# Mutating a nanobody against a RelE family toxin

The binder covers a mostly helical surface of its target, a type II toxin-antitoxin system RelE family toxin from Sorangiineae bacterium MSr11954. The patch mixes aromatic and aliphatic side chains with polar and charged ones, and takes in part of a strand. All structures and outcomes here are computed, not measured, and real binding may differ.

Target sequence: MLYSIEYTTHALKFLQALPRETGEVLFDAIERLVDNPKRKGSVRRGNTPSTFYVRVEARDQRYRVSYEIREQRLVIIVLKVNEARVRRRQ

Starting nanobody: QVQLVESGGGSVQAGGSLRLSCAASGNTSKIKIVGWFRQAPGKEREGVAALNLKIGVTYYADSVKGRFTVSLDNAKNTVYLQMNSLKPEDTALYYCAATDRFRFNVTVDPSDYDYWGQGTQVTVSA

Predicted complex (target, then binder):
């Protein structure tokens, strides 16, 4: 069955600052987790058995989306999003 | 194509309540964000509230925070604006608007909305 998606405040703040087109790419990538939360490219993080990340490329930038799978609730919690290489400029 | 029809406007005394409805029809599965706007005679149109239908993020203008609530009824493809503790300053023509363009933030910039209703009048008397 399909998972629902929740976002932490931290993750939303980062995502809300993105250009619209980049946000759409990340939204589409996150939405693909709904029916396959451990899909190809998902990497388990550290000692936490339920925490993963995926890499998403948008335009010339690379992002890491960190998320937690709550299997009992069928919920994916997007914990944070990081930009890999580009320093922000105004 | 998407069609939006507002209803629920009317006249009410200050302190009263009204619930506006924005019924959507047509290709509604593409709608991502719904916004409520208002315009009083001689004033600029202003954003009142917005709801991202996909992730549940909301916005409220400072002038309506705590008094107005935006919500969705998926079964009826209808977005509501519950307006409580109405003031004469809330008198305006109220519009709902929608866009199929996704954003993680909600916006009250009218240029970001693709579909508009014809408006419903709200009049609040002292």
């Amino acid at each position: 069955m399909l998972y629902s998606i929740e976002y932490t405040t931290h993750a939303l703040k980062f995502l809300q600052a993105l250009p619209r087109e980049t946000g759409e790419v990340l939204f589409d990538a996150i939405e693909r987790l709904v029916d396959n939360p451990k899909r190809k490219g998902s990497v388990r993080r550290g000692n936490t058995p339920s925490t993963f990340y995926v890499r998403v490329e948008a335009r010339d930038q690379r992002y890491r989306v960190s998320y937690e799978i709550r299997e009992q609730r069928l919920v994916i919690i997007v914990l944070k999003v990081n930009e890999a290489r580009v320093r922000r400029r105004q | 194509q998407v069609q939006l029809v507002e209803s629920g406007g009317g006249s009410v005394q200050a302190g009263g309540s009204l619930r506006l409805s924005c019924a959507a029809s047509g290709n509604t599965s593409k709608i991502k964000i719904v916004g409520w706007f208002r315009q009083a005679p001689g004033k600029e149109r202003e954003g009142v509230a917005a709801l991202n239908l996909k992730i549940g993020v909301t916005y409220y203008a400072d002038s309506v925070k705590g008094r107005f609530t935006v919500s969705l009824d998926n079964a009826k493809n209808t977005v509501y604006l519950q307006m409580n503790s109405l003031k004469p300053e809330d008198t305006a023509l109220y519009y709902c608007a929608a866009t199929d363009r996704f954003r993680f933030n909600v916006t009250v910039d009218p240029s970001d909305y693709d579909y508009w209703g014809q408006g419903t009048q709200v009049t609040v008397s002292a």

Numbering is sequential along each chain, with no antibody scheme. At the start, the binder's CDR2 loop lies against target Tyr7, Leu12 and Phe27, while CDR3 spans target Tyr7, Leu15, Gln16, Arg20, Gly23 and Phe27. Mutations are always in the binder, and each mutant is built on and compared with the reference, the best design so far.

## 1. Ile55Thr

Ile55 in CDR2 packs against target Tyr7. With Ile55Thr, predicted binding is sharply down from the reference. No reliable pose emerges. In this background, a smaller, more polar side chain may give too little nonpolar contact with the ring.

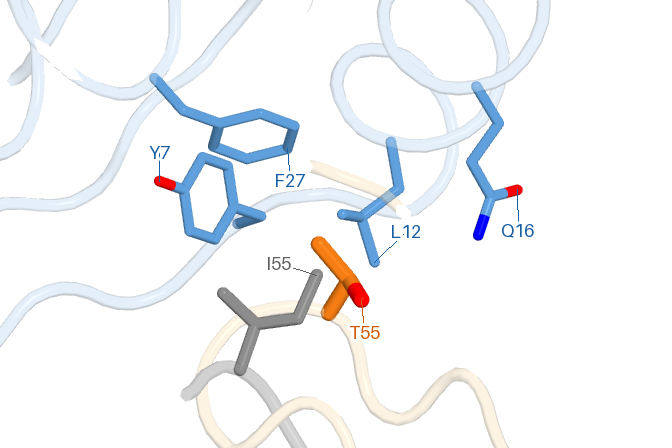
Ile55Thr near target Tyr7, Leu12, Gln16 and Phe27, with the old side chain gray, the new one orange and target residues blue. Here and below, any dashes link polar atoms that lie close in one sampled model; the text follows the consensus of the predictions, so the two can differ.

## 2. Asn105Val

Asn105 in CDR3 rests against target Gln16. Next to the reference, the Asn105Val mutant is predicted to bind worse. Valine keeps that contact, and binder Asp112 gains a salt bridge to target Arg20, but this does not compensate. An amide may be the better partner for glutamine.

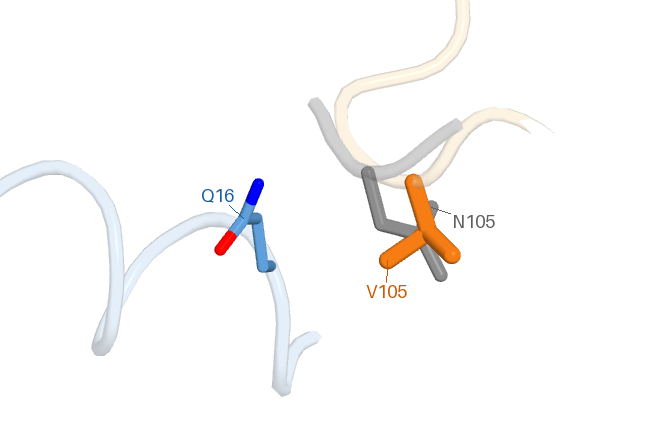
Asn105Val beside target Gln16.

## 3. Asp112Glu

Asp112 in CDR3 has no steady contact with the target. With the reference as the baseline, Asp112Glu raises predicted affinity. Glutamate just grazes target Arg20, and its extra methylene probably brings the negative charge nearer the arginine. This mutant becomes the reference.

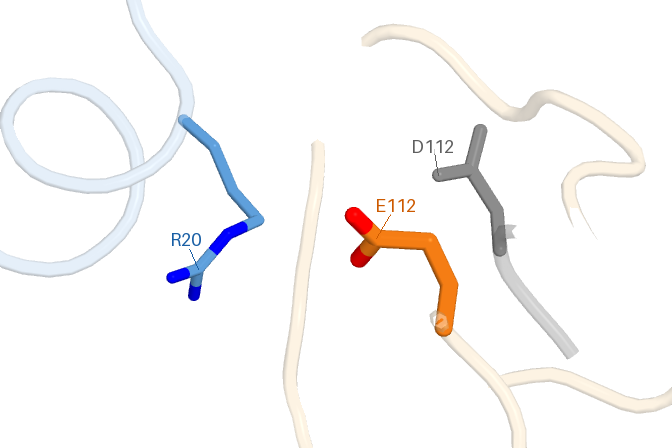
Asp112Glu beside target Arg20.

## 4. Ile55Thr

Consider Ile55Thr again, now alongside Glu112, with Ile55 still against target Tyr7. Relative to the reference, predicted affinity is greatly lowered. The pose is again uncertain, so Glu112 does not make up for the change.

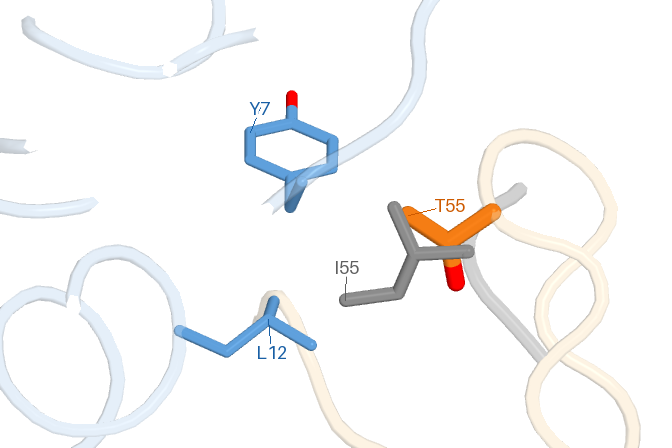
Ile55Thr near target Tyr7 and Leu12.

## 5. Lys54His

Lys54 in CDR2 lies against target Phe27. With Lys54His, modelled binding falls far below the reference. Histidine makes no lasting target contact. Shorter and mostly neutral, it probably cannot replace a long, flexible, positively charged side chain beside the ring.

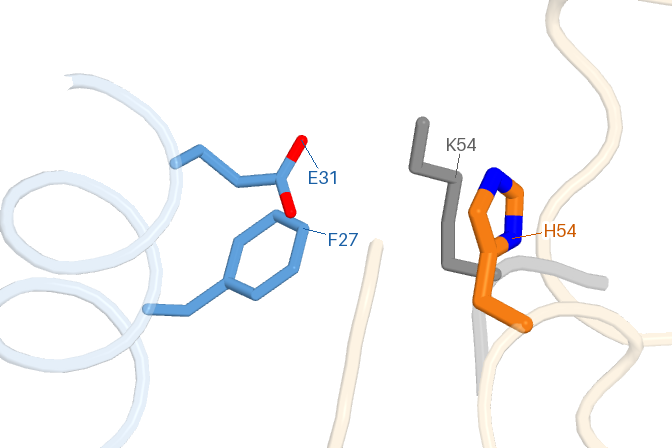
Lys54His near target Phe27 and Glu31.

## 6. Phe102Pro + Phe104Ile

In CDR3, Phe102 packs against target Phe27. Phe104 nestles among target Tyr7, Leu15, Gln16, Gly23 and Phe27, with a backbone hydrogen bond to Gln16. The double mutant is predicted to bind far worse than the reference, and has no dependable pose. Both rings are lost and proline constrains the backbone, so the cause cannot be assigned to either mutation.

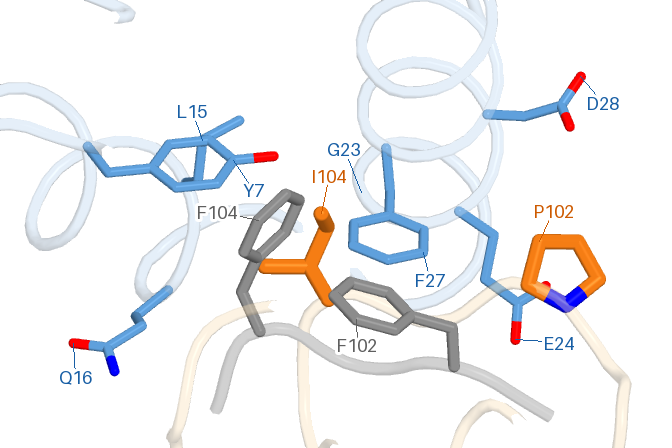
Phe102Pro + Phe104Ile, with target residues including Tyr7, Leu15, Gln16 and Phe27.

## 7. Phe104Asn

This time Phe104, with its broad contact from target Tyr7 to Phe27, changes alone. Against the reference, Phe104Asn greatly lowers predicted affinity. The binder cannot be placed with confidence. A small polar amide is probably a poor filler for this largely nonpolar hollow.

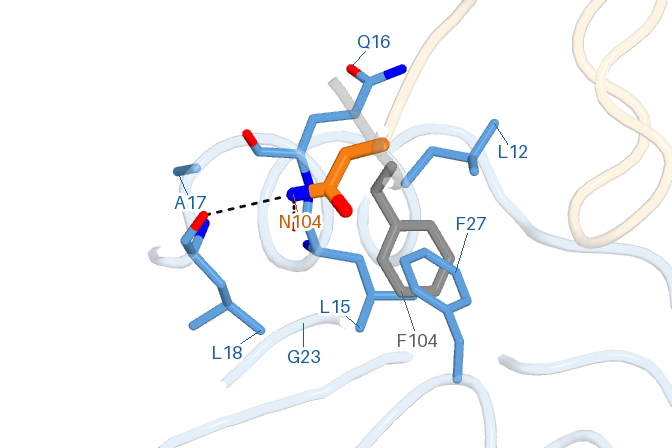
Phe104Asn, with target residues including Leu15, Gln16, Gly23 and Phe27.

## 8. Ile55Val + Arg103Gly + Phe104Gly

Consider trimming Ile55 at target Tyr7, Arg103 at the like-charged target Arg20, and Phe104 in its hollow. Predicted affinity drops far below the reference, with no settled pose. Any relief of charge repulsion is plausibly outweighed by lost packing and a looser loop, though the effects are not separated.

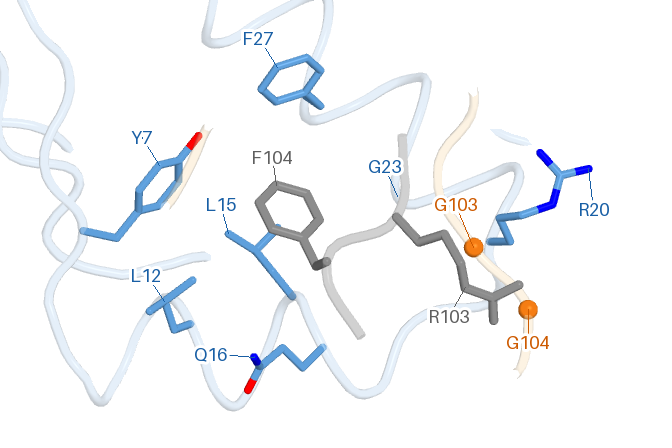
Arg103Gly + Phe104Gly overlaid on the reference pose, near target Tyr7, Gln16, Arg20 and Phe27.

## 9. Phe104Tyr + Asn105Thr

Phe104 fills the hollow, and both it and Asn105 touch target Gln16. With Phe104Tyr + Asn105Thr, computed binding is sharply down from the reference. The pose is unresolved. The hollow may lack room for a hydroxyl, but losing the Asn105 amide could also contribute.

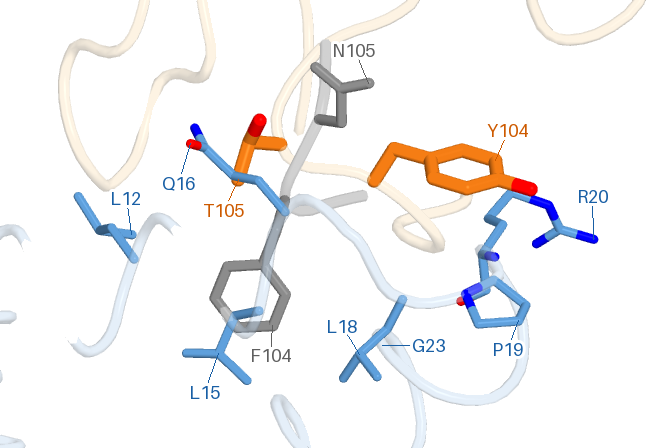
Phe104Tyr + Asn105Thr overlaid on the reference pose, near target Leu15, Gln16, Arg20 and Gly23.

## 10. Asn105Tyr

Here an aromatic ring replaces the Asn105 amide next to target Gln16. The mutant is expected to bind worse than the reference. Tyrosine still touches Gln16, as valine did, which suggests that contact alone is not enough and that asparagine's compact polar group matters.

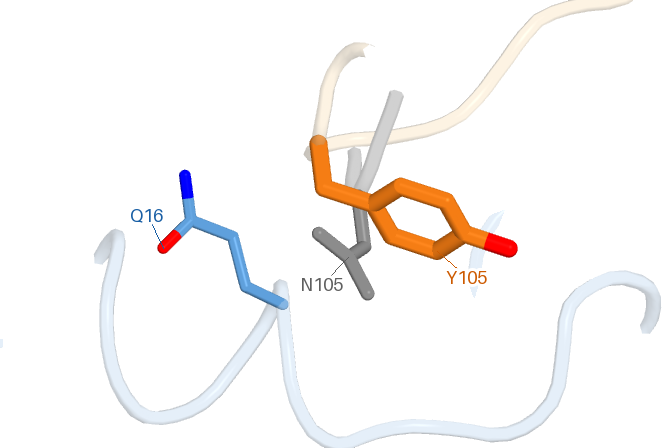
Asn105Tyr beside target Gln16.

## 11. Phe102Met

Phe102 sits against the ring of target Phe27. Measured against the reference model, Phe102Met greatly lowers predicted affinity, and no convincing pose remains. Methionine is hydrophobic too, so the flat, rigid aromatic face may be what this contact needs.

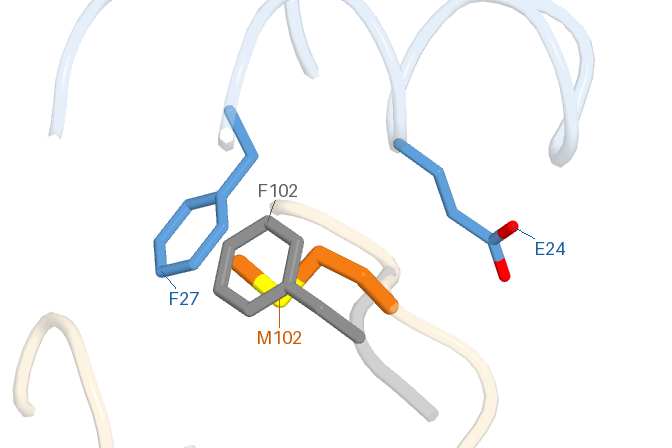
Phe102Met near target Glu24 and Phe27.

## 12. Ile55Trp + Phe102Asn

Consider enlarging Ile55, at target Tyr7, while making Phe102, at target Phe27, small and polar. Predicted affinity is greatly lowered relative to the reference, and the placement is uncertain. Losing the Phe102 ring could be enough, so this says little about tryptophan itself.

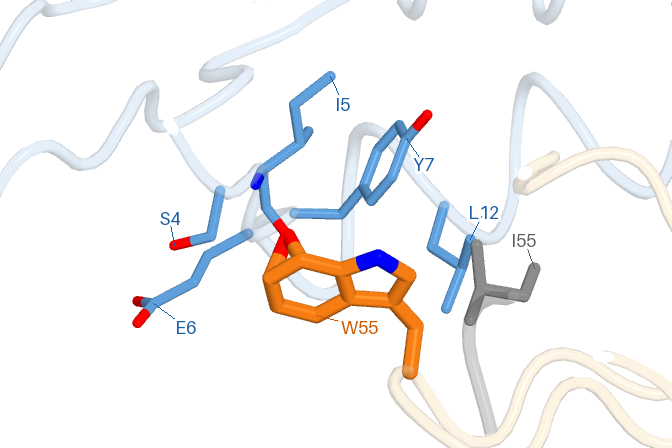
Ile55Trp, with target residues including Ile5, Tyr7 and Leu12.

## 13. Phe102Tyr + Phe104Asn + Asn105Gly

These CDR3 residues respectively touch target Phe27, the hollow and target Gln16. With all three mutated, predicted binding is down from the reference.

The binder adopts a different pose. Tyr102 hydrogen-bonds to target Arg20, Asn104 touches target Phe27 and hydrogen-bonds to target Asp28, and the Gly105 backbone bonds to target Glu31. These polar contacts apparently do not repay the loss of the original packing.

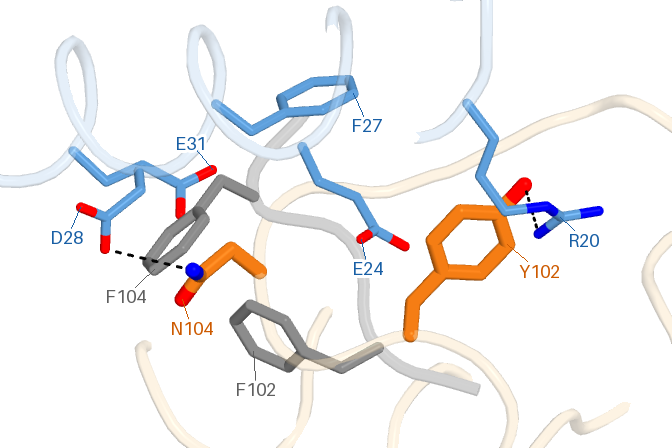
Phe102Tyr + Phe104Asn near target Arg20, Phe27, Asp28 and Glu31, with the reference binder overlaid on the mutant's pose.

## 14. Glu112Arg

Glu112 lightly touches target Arg20. Next to the reference, the Glu112Arg mutant is predicted to bind far worse. It has no trustworthy pose. The charge reversal probably turns attraction into repulsion, at a spot where binder Arg103 already brings positive charge.

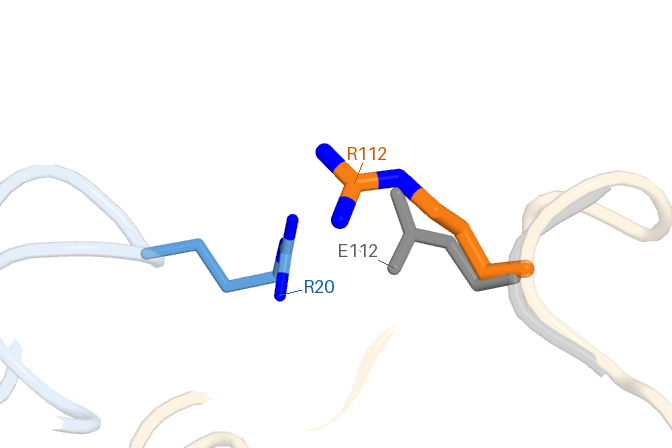
Glu112Arg overlaid on the reference pose, beside target Arg20.

## 15. Phe104Val

Phe104 spans the hollow between target Tyr7 and Phe27. From the reference baseline, Phe104Val greatly lowers modelled affinity, leaving no clear pose. Valine is nonpolar but small and branched, so size and shape seem to matter as well as hydrophobicity.

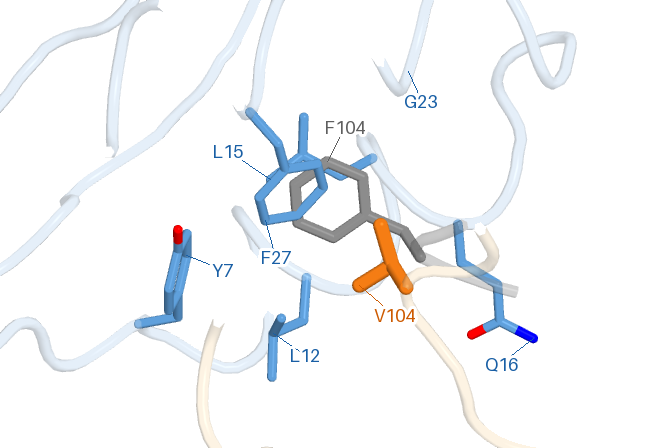
Phe104Val among target Tyr7, Leu12, Leu15, Gln16, Gly23 and Phe27.

## 16. Leu53Ile + Ile55Thr + Arg103Ser

Consider changing Leu53, which has no steady target contact, together with Ile55 at target Tyr7 and Arg103 against target Arg20. Relative to the reference, predicted affinity is raised.

Ile53 still makes no steady contact, Thr55 packs against target Tyr7 and Leu12, and Ser103 only brushes Arg20. Elsewhere, the Phe102 backbone hydrogen-bonds to Arg20, Phe104 reaches Leu12, and Asn105 hydrogen-bonds to the backbone of target Gln16.

Removing the repulsion between arginines may let CDR3 settle closer, but no mutant isolates that effect. Ile55Thr fared badly alone, so its effect evidently depends on the accompanying mutations. All three carry forward into the new reference.

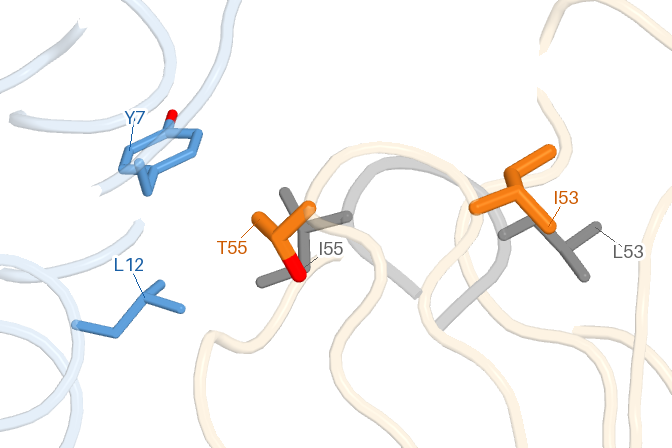
Leu53Ile + Ile55Thr near target Tyr7 and Leu12.

## 17. Phe104Ile + Glu112Asp

In the current reference, Phe104 fills the hollow and Glu112 forms a salt bridge with target Arg20. With Phe104Ile + Glu112Asp, predicted binding is sharply down. No reliable pose is found. Losing the ring and shortening the acid could both contribute, in line with earlier mutants at each position.

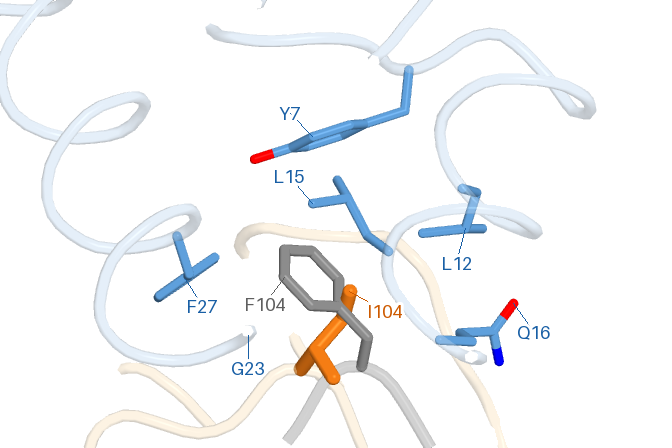
Phe104Ile among target Tyr7, Leu12, Leu15, Gln16, Gly23 and Phe27.

## 18. Val57Thr + Asp100Phe

Val57 in CDR2 packs against target Leu12, while Asp100 in CDR3 has no steady target contact. The double mutant is predicted to bind better than the reference. Thr57 only grazes target Leu12 and Gln16, and Phe100 makes no steady contact, so the contacts do not explain the gain. Both mutations carry forward.

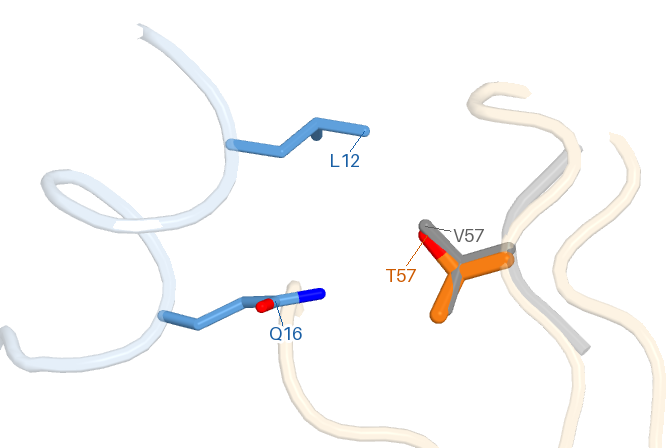
Val57Thr near target Leu12 and Gln16.

## 19. Glu112Gln

Glu112 is salt-bridged to target Arg20, and glutamine keeps its shape without the charge. Against the reference, Glu112Gln greatly lowers predicted affinity.

Gln112 only skims Arg20, and the pose shifts. Binder Lys32 loses target Phe27, Thr55 loses target Tyr7, and the Phe102 backbone loses its bond to Arg20. The salt bridge thus seems to help position the whole binder.

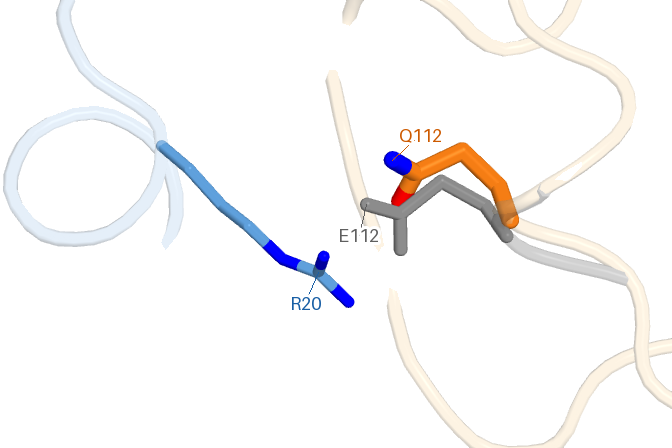
Glu112Gln beside target Arg20, with the reference binder overlaid on the mutant's pose.

## What this target wants from a binder

The best design is mutant 18, carrying Leu53Ile + Ile55Thr + Val57Thr + Asp100Phe + Arg103Ser + Asp112Glu. It has a confidently modelled interface and is predicted to bind far better than the start.

Final sequence: QVQLVESGGGSVQAGGSLRLSCAASGNTSKIKIVGWFRQAPGKEREGVAALNIKTGTTYYADSVKGRFTVSLDNAKNTVYLQMNSLKPEDTALYYCAATFRFSFNVTVDPSEYDYWGQGTQVTVSA

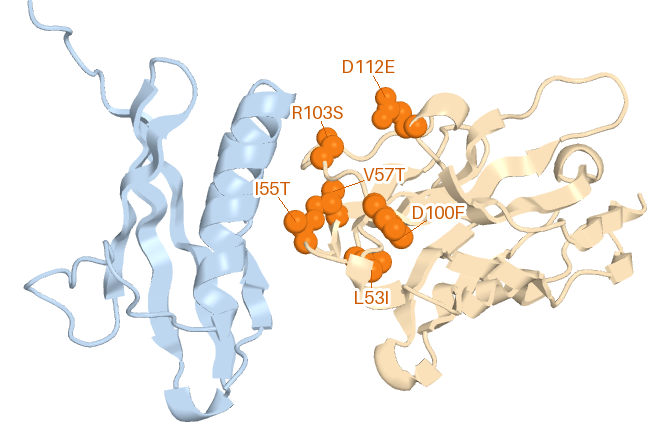
The final complex, with the target pale blue, the binder pale orange and side chains that differ from the start as orange spheres.

The predictions favor two phenylalanines in CDR3. Phe104 fills the hollow formed by target Tyr7, Leu15, Gln16, Gly23 and Phe27, and Phe102 packs against Phe27. Every mutant that replaces either is predicted to bind worse. Binder Lys32 and Lys54 also flank Phe27, with Lys54 salt-bridged to target Glu31.

Around this core, the predictions favor a long acidic side chain at binder position 112 for target Arg20, and asparagine at 105 for target Gln16. Threonine at 55 suits target Tyr7 and Leu12, but is favored only in the company of Ile53 and Ser103. Thr57 and Phe100 are supported only as a pair.

The models argue against giving up either aromatic ring, shortening Lys54 to histidine, or replacing Asn105 with valine or tyrosine. Near target Arg20, they favor avoiding positive charge and keeping the glutamate's negative one.